Nanobody design against a ThiS family protein from Planctomycetaceae

The target is a ThiS family protein, with this sequence: MKIKVEYTAQVKKAAGTGAEEYDVSPGSTLQDLVKQVAESHSTALKPLLFPDSEALHPSILLFVSNEQVLWEEPLTLEPHQVVTILSPISGG

The starting nanobody, numbered sequentially along the chain, is: QVQLVESGGGLVQAGGSLRLSCAASGRTSSIVAMAWFRQAPGKEREFVAAVNIFGETHYADSVKGRFTISRDNAKNTVFLQMNSLKPEDTAVYYCAAALPPNYEPFNDNYDYWGQGTQVTVSS

In silico complex, binder last:
């Protein structure tokens, strides 16, 4: 299934685009997708998302179809959902 | 659906102060930024100030040091404290709110807008 991912601020700059689509298997979680996003942009975006390789940076907020989702709470993705990755604007 | 209602506008002498309020209602849990814009007669609407879900604030250069944006998250209300007002601050002031992903300041790419409140600064 295809999931749209939207990027903001420093995440958008690191991704090089404001949005892109990812092809994920049915049953994939939000957490699986965010890890796949990081690997697709491993030079610039991965260090912003996972600076120590194991946990999402606490300044990053995740939204699925405009509802905030906590990184620590597994969420199975569904078709037509939009994932938004927010970062502080001036977080540097 | 989000509705925004501005209040606190009025007539004030140059050098005076006003405090604007904007109350958000409806599905407010999705809001990632709130901002103030203004439009003077015959001019384009311009950015004034914004505050985002991270607490970061941004100001137009013309208002820095004079205006302060703040937020009461418990009531989904944003405020604009306007000090040292000048006649060129005369405008209709609009509250705006952004849903993901639209929360970059300075442009008018916000999802919801209020009806505006008039601020008139007499010389």
């Amino acid at each position: 299934m295809k999931i749209k991912v939207e990027y903001t601020a420093q995440v958008k700059k690191a991704a090089g685009t404001g949005a892109e689509e990812y092809d994920v298997s049915p049953g994939s979680t939000l957490q699986d997708l965010v890890k796949q996003v990081a690997e697709s942009h491993s030079t610039a975006l991965k260090p912003l998302l996972f600076p120590d390789s194991e946990a999402l940076h606490p300044s990053i907020l995740l939204f699925v179809s405009n509802e905030q989702v906590l990184w620590e709470e597994p969420l199975t993705l569904e078709p037509h959902q939009v994932v938004t990755i927010l970062s502080p604007i001036s977080g540097g | 659906q989000v509705q925004l209602v501005e209040s606190g506008g009025g007539l004030v002498q140059a050098g005076g102060s006003l405090r604007l309020s904007c109350a958000a209602s409806g599905r407010t849990s999705s809001i990632v930024a709130m901002a103030w814009f203004r439009q003077a007669p015959g001019k384009e609407r311009e950015f004034v100030a914004a505050v985002n879900i991270f607490g970061e604030t941004h100001y137009a250069d013309s208002v820095k040091g004079r205006f302060t944006i703040s937020r009461d998250n418990a009531k989904n209300t944003v405020f604009l404290q306007m000090n040292s007002l000048k006649p060129e601050d005369t405008a209709v002031y609009y509250c705006a709110a952004a849903l993901p992903p639209n929360y970059e300041p300075f442009n008018d790419n916000y999802d919801y807008w209020g009806q505006g409140t008039q601020v008139t600064v007499s010389s």

All structures and changes in binding described here are computational predictions, not lab measurements.

Round 1 tries P101K in the binder's CDR3, where the proline rests against target E6. P101K makes predicted binding much weaker and is not kept. The variant has no reliable pose, so its contacts offer no explanation. A lysine might be expected to suit the nearby glutamate, but in this loop as it stands, that is apparently not enough.

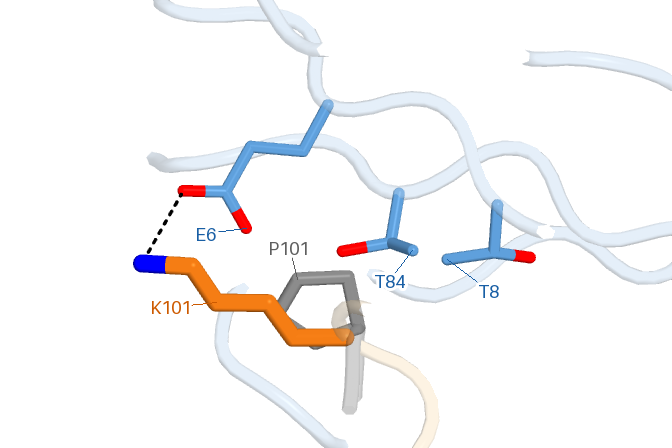
P101K beside target E6, T8 and T84, with the old side chain in gray, the new one in orange and target residues in blue. In every panel, a dashed line is a polar contact in that particular model; the text counts only contacts that most of the models share.

Round 2 tries R27H in CDR1, where the arginine forms a salt bridge with target E67. In the modelled complex this change greatly reduces affinity, and R27 stays. The binder can no longer be placed with confidence. Histidine is shorter and mostly uncharged, so it probably cannot replace the salt bridge.

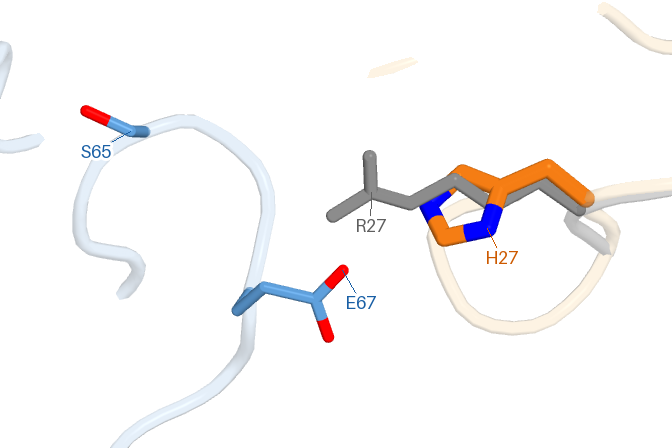
R27H laid onto the earlier design's pose, near target S65 and E67.

Round 3 tries H58F in CDR2, where the histidine only grazes target I89. The H58F form is predicted to grip the target more tightly and becomes the best design so far. F58 lies against I89 and G92 in the target's C-terminal tail. A nonpolar ring likely covers the isoleucine better than the polar histidine does.

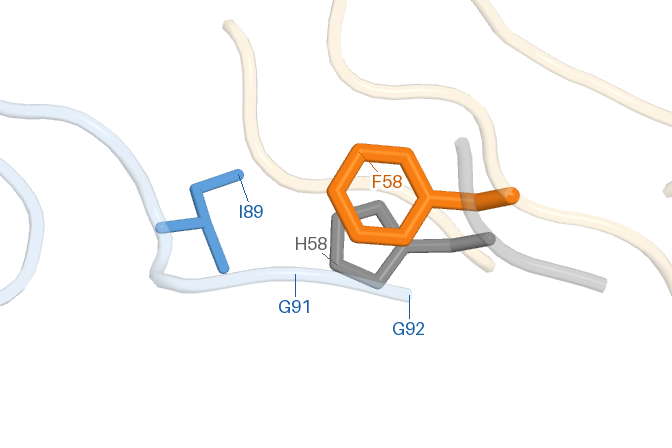
H58F with target I89, G91 and G92.

Round 4 tries E56M in CDR2. The glutamate sits against target P88 and I89 and hydrogen bonds to the backbone of I89 and S90. E56M makes computed binding much weaker and is dropped. No dependable pose emerges. Methionine has a similar reach but lacks the carboxylate oxygens that probably hold the tail's backbone in place.

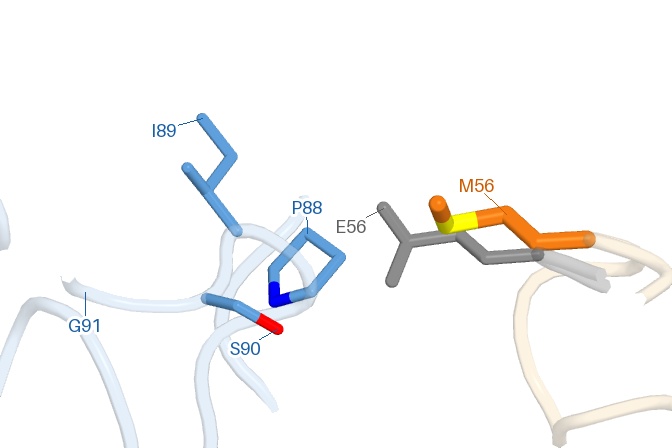
E56M beside target residues P88 to G91.

Round 5 combines P100N and Y103N in CDR3. P100 touches target F63, N66 and T84, while Y103 lies against target T8, L86 and I89 and hydrogen bonds to T8 and the S87 backbone. The pair is predicted to reduce affinity sharply, and neither change is kept. The binding geometry becomes uncertain. Small polar side chains plausibly cover this largely nonpolar surface poorly, though either change could be responsible.

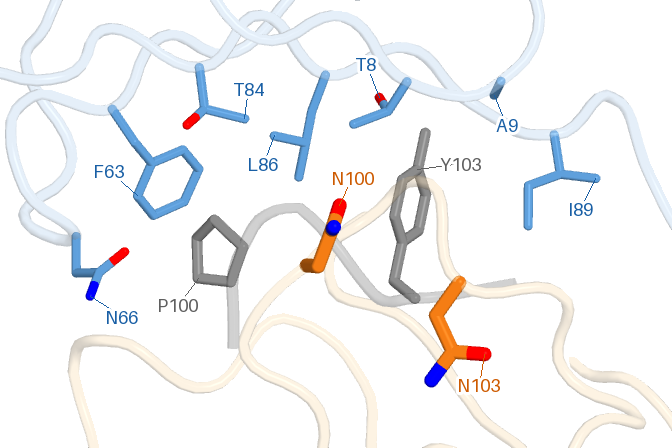
P100N and Y103N laid onto the earlier pose, with target residues including T8, F63, L86 and I89.

Round 6 pairs S30D in CDR1 with E56H. S30 touches target N66 and hydrogen bonds to its backbone, and E56 holds the target's tail. This form is expected to grip far less tightly and is set aside. It has no convincing pose. Losing the glutamate may be sufficient, as in round 4, so the effect of S30D is unknown.

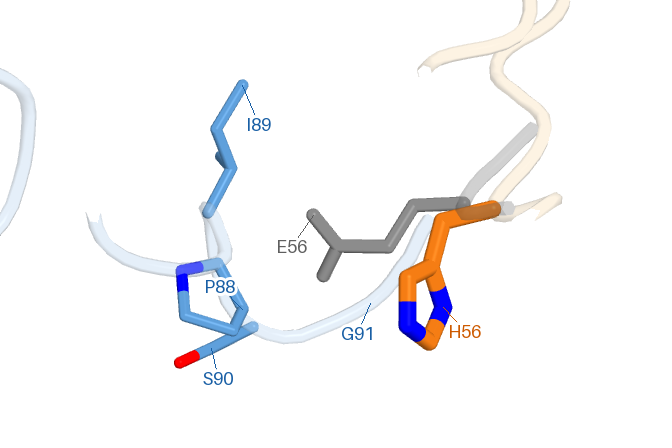
E56H laid onto the earlier pose, beside target residues P88 to G91.

Round 7 tries T57Y at a CDR2 position with no lasting target contact. T57Y leaves predicted binding about the same, and the threonine stays. The tyrosine finds no steady contact either, which is probably why the extra bulk matters so little.

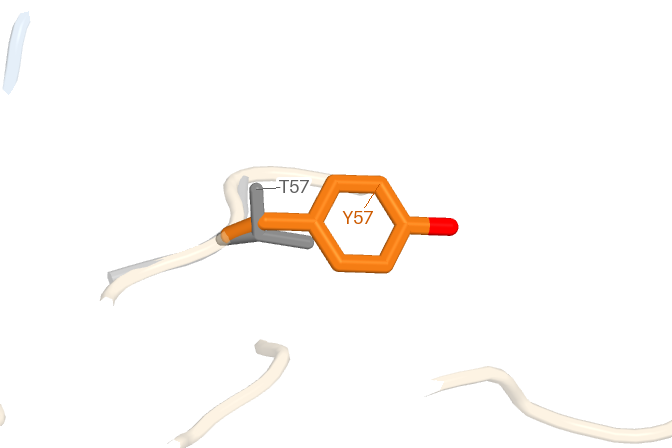
T57Y, with no target residue near enough to draw.

Round 8 combines F54I and F58V in CDR2. F54 nestles against target L61, L86, S87 and P88, and F58 against target I89 and G92. In the modelled complex the pair strongly reduces affinity, so both rings stay. The variant cannot be positioned reliably. Both replacements are hydrophobic, which suggests that size or flat shape also matters at one or both sites.

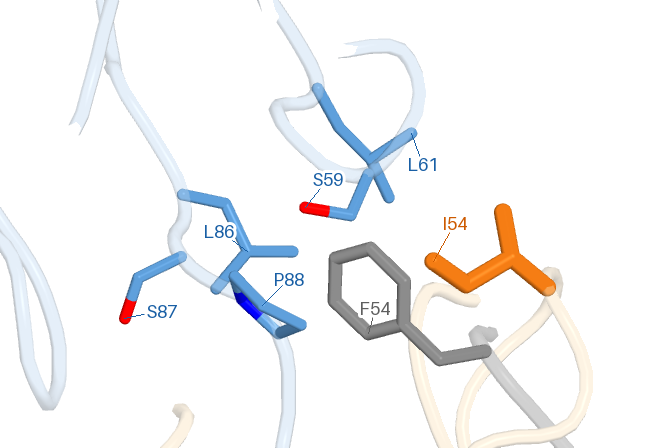
F54I among target S59, L61, L86, S87 and P88.

Round 9 applies E56K and F58L to two binder residues that together contact the target's tail at P88, I89, S90 and G92. This form is predicted to hold the target much more loosely and is discarded. Its pose is unresolved. Lysine reverses the charge and cannot accept hydrogen bonds as glutamate does, a likely cause, although F58L may contribute.

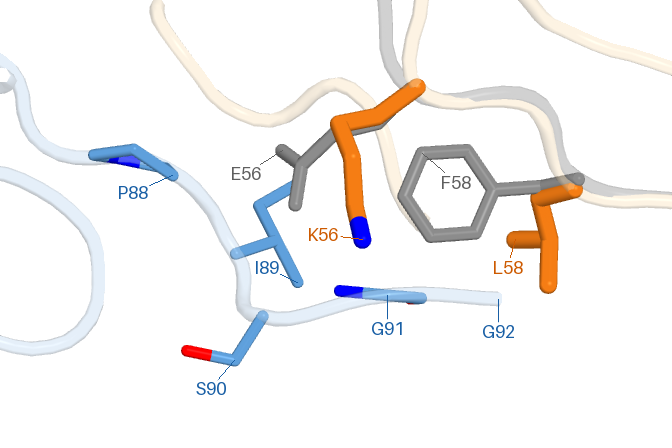
E56K and F58L laid onto the earlier pose, along target residues P88 to G92.

Round 10 pairs F58Y with P100W. F58 touches target I89 and G92, and P100 sits against target F63, N66 and T84. Together they make computed binding much weaker, and both are dropped. There is no trustworthy pose to inspect. Tryptophan may be too large for the proline's site or may reshape CDR3, but its effect cannot be separated from that of the added hydroxyl at 58.

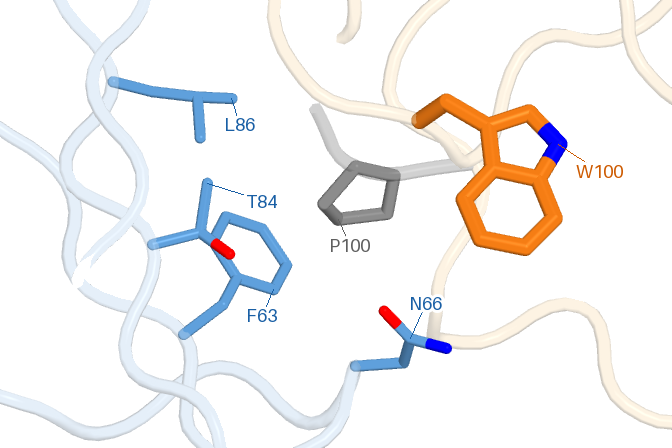
P100W laid onto the earlier pose, with target F63, N66, T84 and L86.

Round 11 combines F58G and Y103H. Both original rings touch target I89, and Y103 also contacts target T8, L86 and S87. The pair is predicted to lower affinity greatly and is not kept. G58 has no steady contact, while H103 keeps the packing and the S87 backbone bond but loses the hydrogen bond to T8. Less nonpolar cover around I89 is a plausible cause, with each change's share unknown.

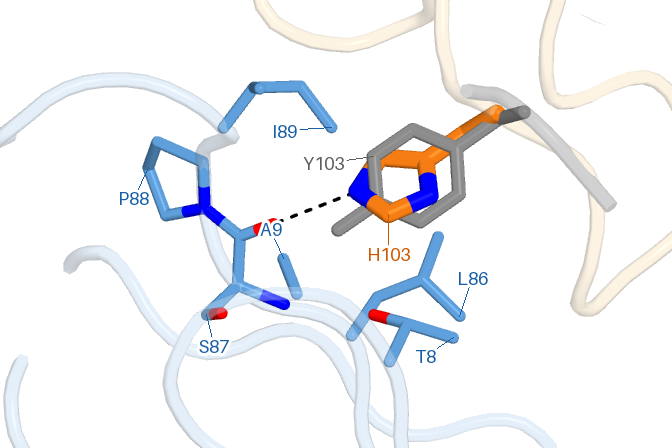
Y103H with target T8, A9 and residues L86 to I89.

Round 12 pairs V32I in CDR1 with Y103G. V32 rests on target F63 and L86, and Y103 spans target T8, L86 and I89. This form is expected to grip much less tightly, so the H58F variant remains the best design so far. No clear pose is found. Glycine removes the whole ring and probably loosens CDR3, and the larger isoleucine may also crowd its site.

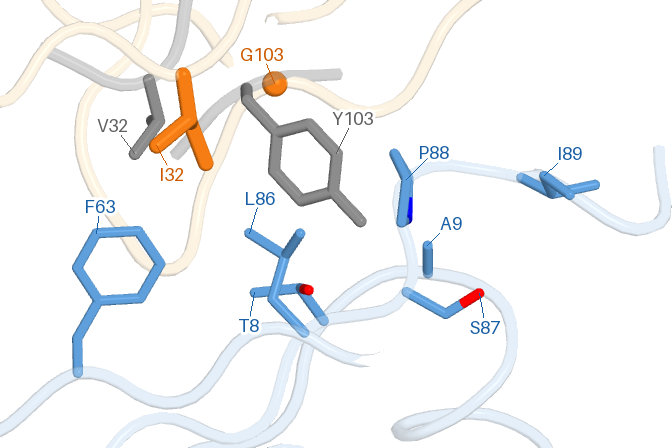
Y103G and V32I with target residues including T8, F63, L86 and I89.

Round 13 combines I53L and T57K in CDR2. I53 touches target L61, and T57 has no stable partner. The two changes make predicted binding weaker and are dropped. L53 reaches target F63 as well as L61, and K57 makes no steady contact, so the contacts do not explain the loss.

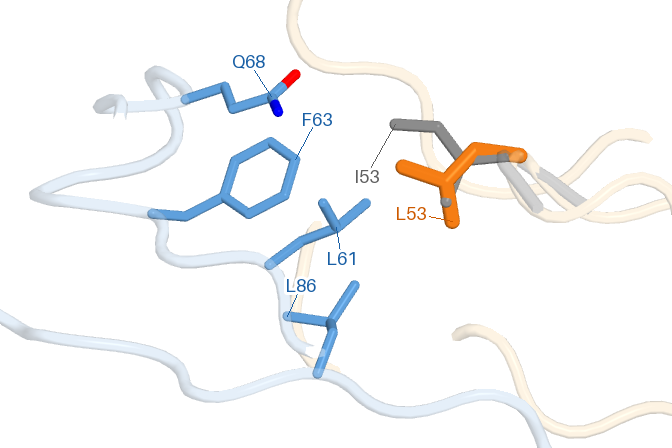
I53L with target L61, F63, Q68 and L86.

Round 14 combines P101K and Y103F. P101 touches target E6, and Y103 adds hydrogen bonds with target T8 and the S87 backbone to its ring packing. In the modelled complex the pair enhances affinity, and both changes join H58F in the best design so far. K101 forms a salt bridge with E6, despite the like charge of target K4 nearby. F103 gives up both hydrogen bonds and lies against target T8, A9, L86 and I89. Elsewhere, binder E104 gains a hydrogen bond to the A9 backbone, and binder S30 loses its bond to the backbone of target N66.

Because P101K alone is strongly unfavorable in round 1, its effect seems to depend on context. Removing the hydroxyl may let CDR3 settle where the lysine can reach E6. However, Y103F is not tried alone, and F58 is also absent in round 1.

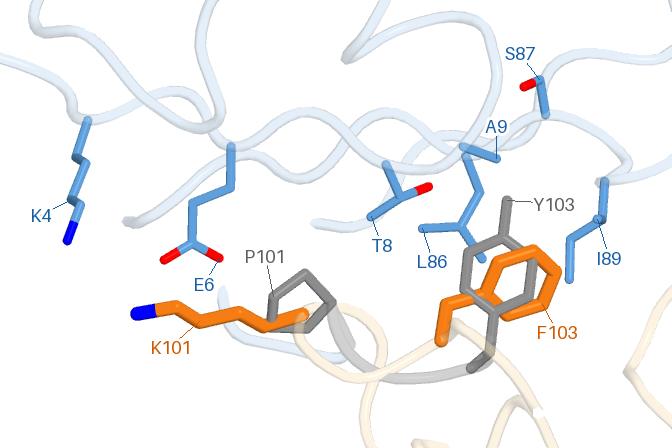
P101K and Y103F with target residues including K4, E6, T8, A9 and I89.

Round 15 tries F54Q, replacing the ring that lies against target L61, L86, S87 and P88. The F54Q form is predicted to grip far less tightly, and F54 stays. The binder's placement becomes unreliable. A flexible, polar glutamine is probably a poor match for this patch of leucines and proline.

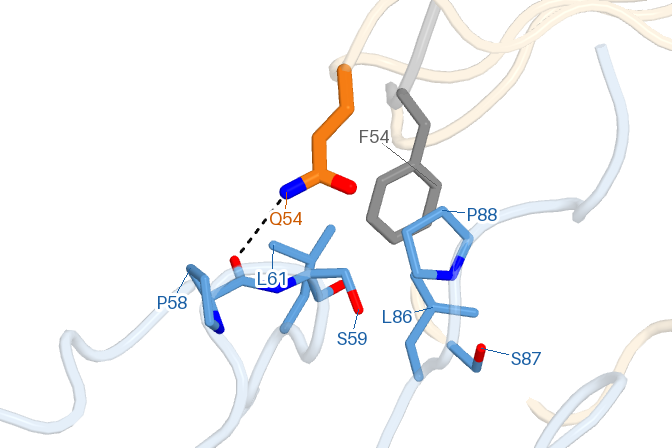
F54Q among target residues including L61, L86, S87 and P88.

Round 16 combines R27Y and S30A. R27 has its salt bridge to target E67 and a hydrogen bond to the backbone of target S65, while S30 touches target N66. The changes make computed binding much weaker and are not kept. The binder shifts on the target: Y27 has no steady contact, A30 just brushes target L86, and binder E104 loses its bond to target A9. Taken with round 2, this suggests that the arginine anchors CDR1, though S30A may add to the loss.

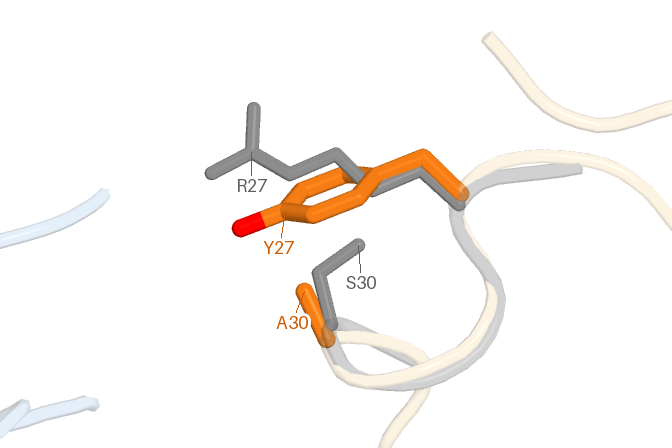
R27Y and S30A, with the old binder laid onto the new pose and no target residue near enough to draw.

Round 17 pairs V32A with T57I. V32 contacts target F63 and L86, and T57 makes no consistent contact. The pair is predicted to enhance affinity, and both changes enter the best design so far. A32 only skims L86, and I57 has no steady partner. The new contacts appear in CDR3, where P100 reaches target L86 and E104 touches target I89 and forms a salt bridge with target K12. A smaller residue at 32 may let CDR3 sit closer, but neither change is tested alone.

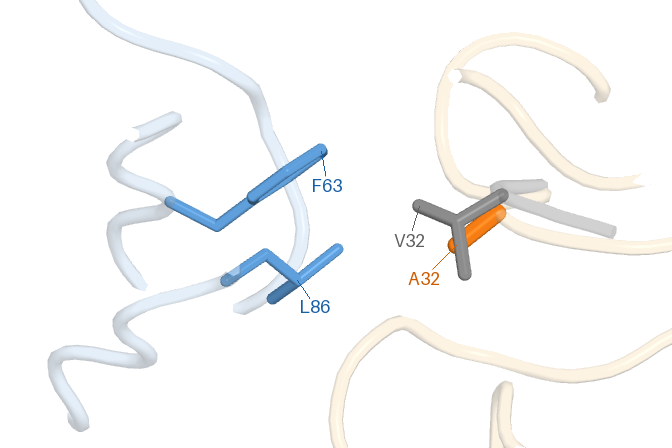
V32A with target F63 and L86.

Round 18 tries P100L, where the proline now contacts target F63, N66, T84 and L86. The P100L form is expected to hold the target much less tightly and is discarded. It yields no dependable pose. Since leucine is also nonpolar, proline's compact shape or its restraint on the backbone is probably what matters.

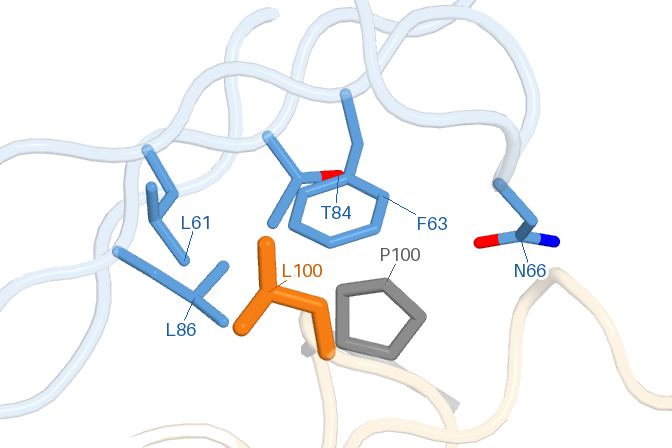
P100L laid onto the earlier pose, with target L61, F63, N66, T84 and L86.

Round 19 combines I53T and F58A, at residues that touch target L61 and I89, respectively. The changes make predicted binding much weaker, and neither is kept. The complex cannot be modelled with confidence. Both remove nonpolar surface facing hydrophobic target residues, and either could account for the result.

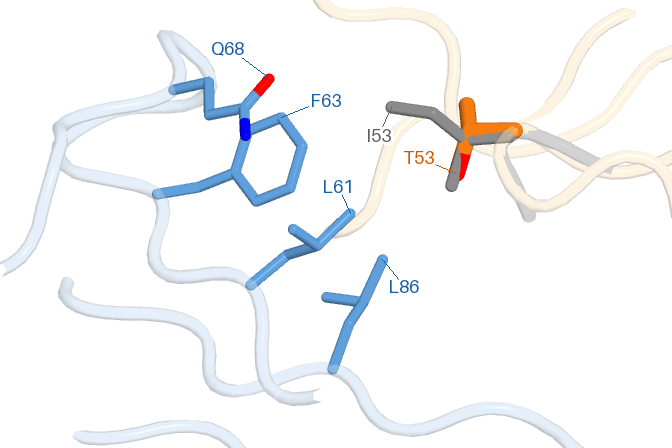
I53T laid onto the earlier pose, with target L61, F63, Q68 and L86.

The best design overall comes from round 17. It carries V32A, T57I, H58F, P101K and Y103F, has a confidently modelled interface, and is predicted to bind far more strongly than the starting nanobody.

Its sequence is: QVQLVESGGGLVQAGGSLRLSCAASGRTSSIAAMAWFRQAPGKEREFVAAVNIFGEIFYADSVKGRFTISRDNAKNTVFLQMNSLKPEDTAVYYCAAALPKNFEPFNDNYDYWGQGTQVTVSS

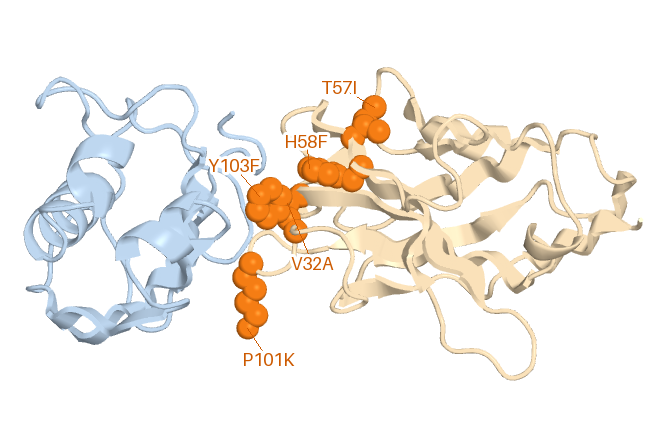
The final complex, with the target in pale blue, the binder in pale orange and the side chains that differ from the start as orange spheres.

For this target, the predictions favor closely fitting nonpolar side chains over target L61, F63, L86, P88 and I89. On the binder, that means phenylalanines at 54, 58 and 103, isoleucine at 53 and proline at 100. The hydroxyl at 103 is dispensable, at least alongside K101. Alanine at 32 is favored together with isoleucine at 57, a position that makes no steady contact in any variant tried.

Around this core, the predictions favor specific polar partners: binder R27 for target E67, binder E56 for the backbone of target I89 and S90, and binder K101 for target E6, the last only in a design that also has F58 and F103. Binder E104 pairs with target K12, although no change tests it. The things to avoid are replacing R27, E56 or P100, and trading the interface phenylalanines for smaller or polar side chains. Among those rings the evidence is most direct for F54, since the losses at 58 and 103 come from paired changes.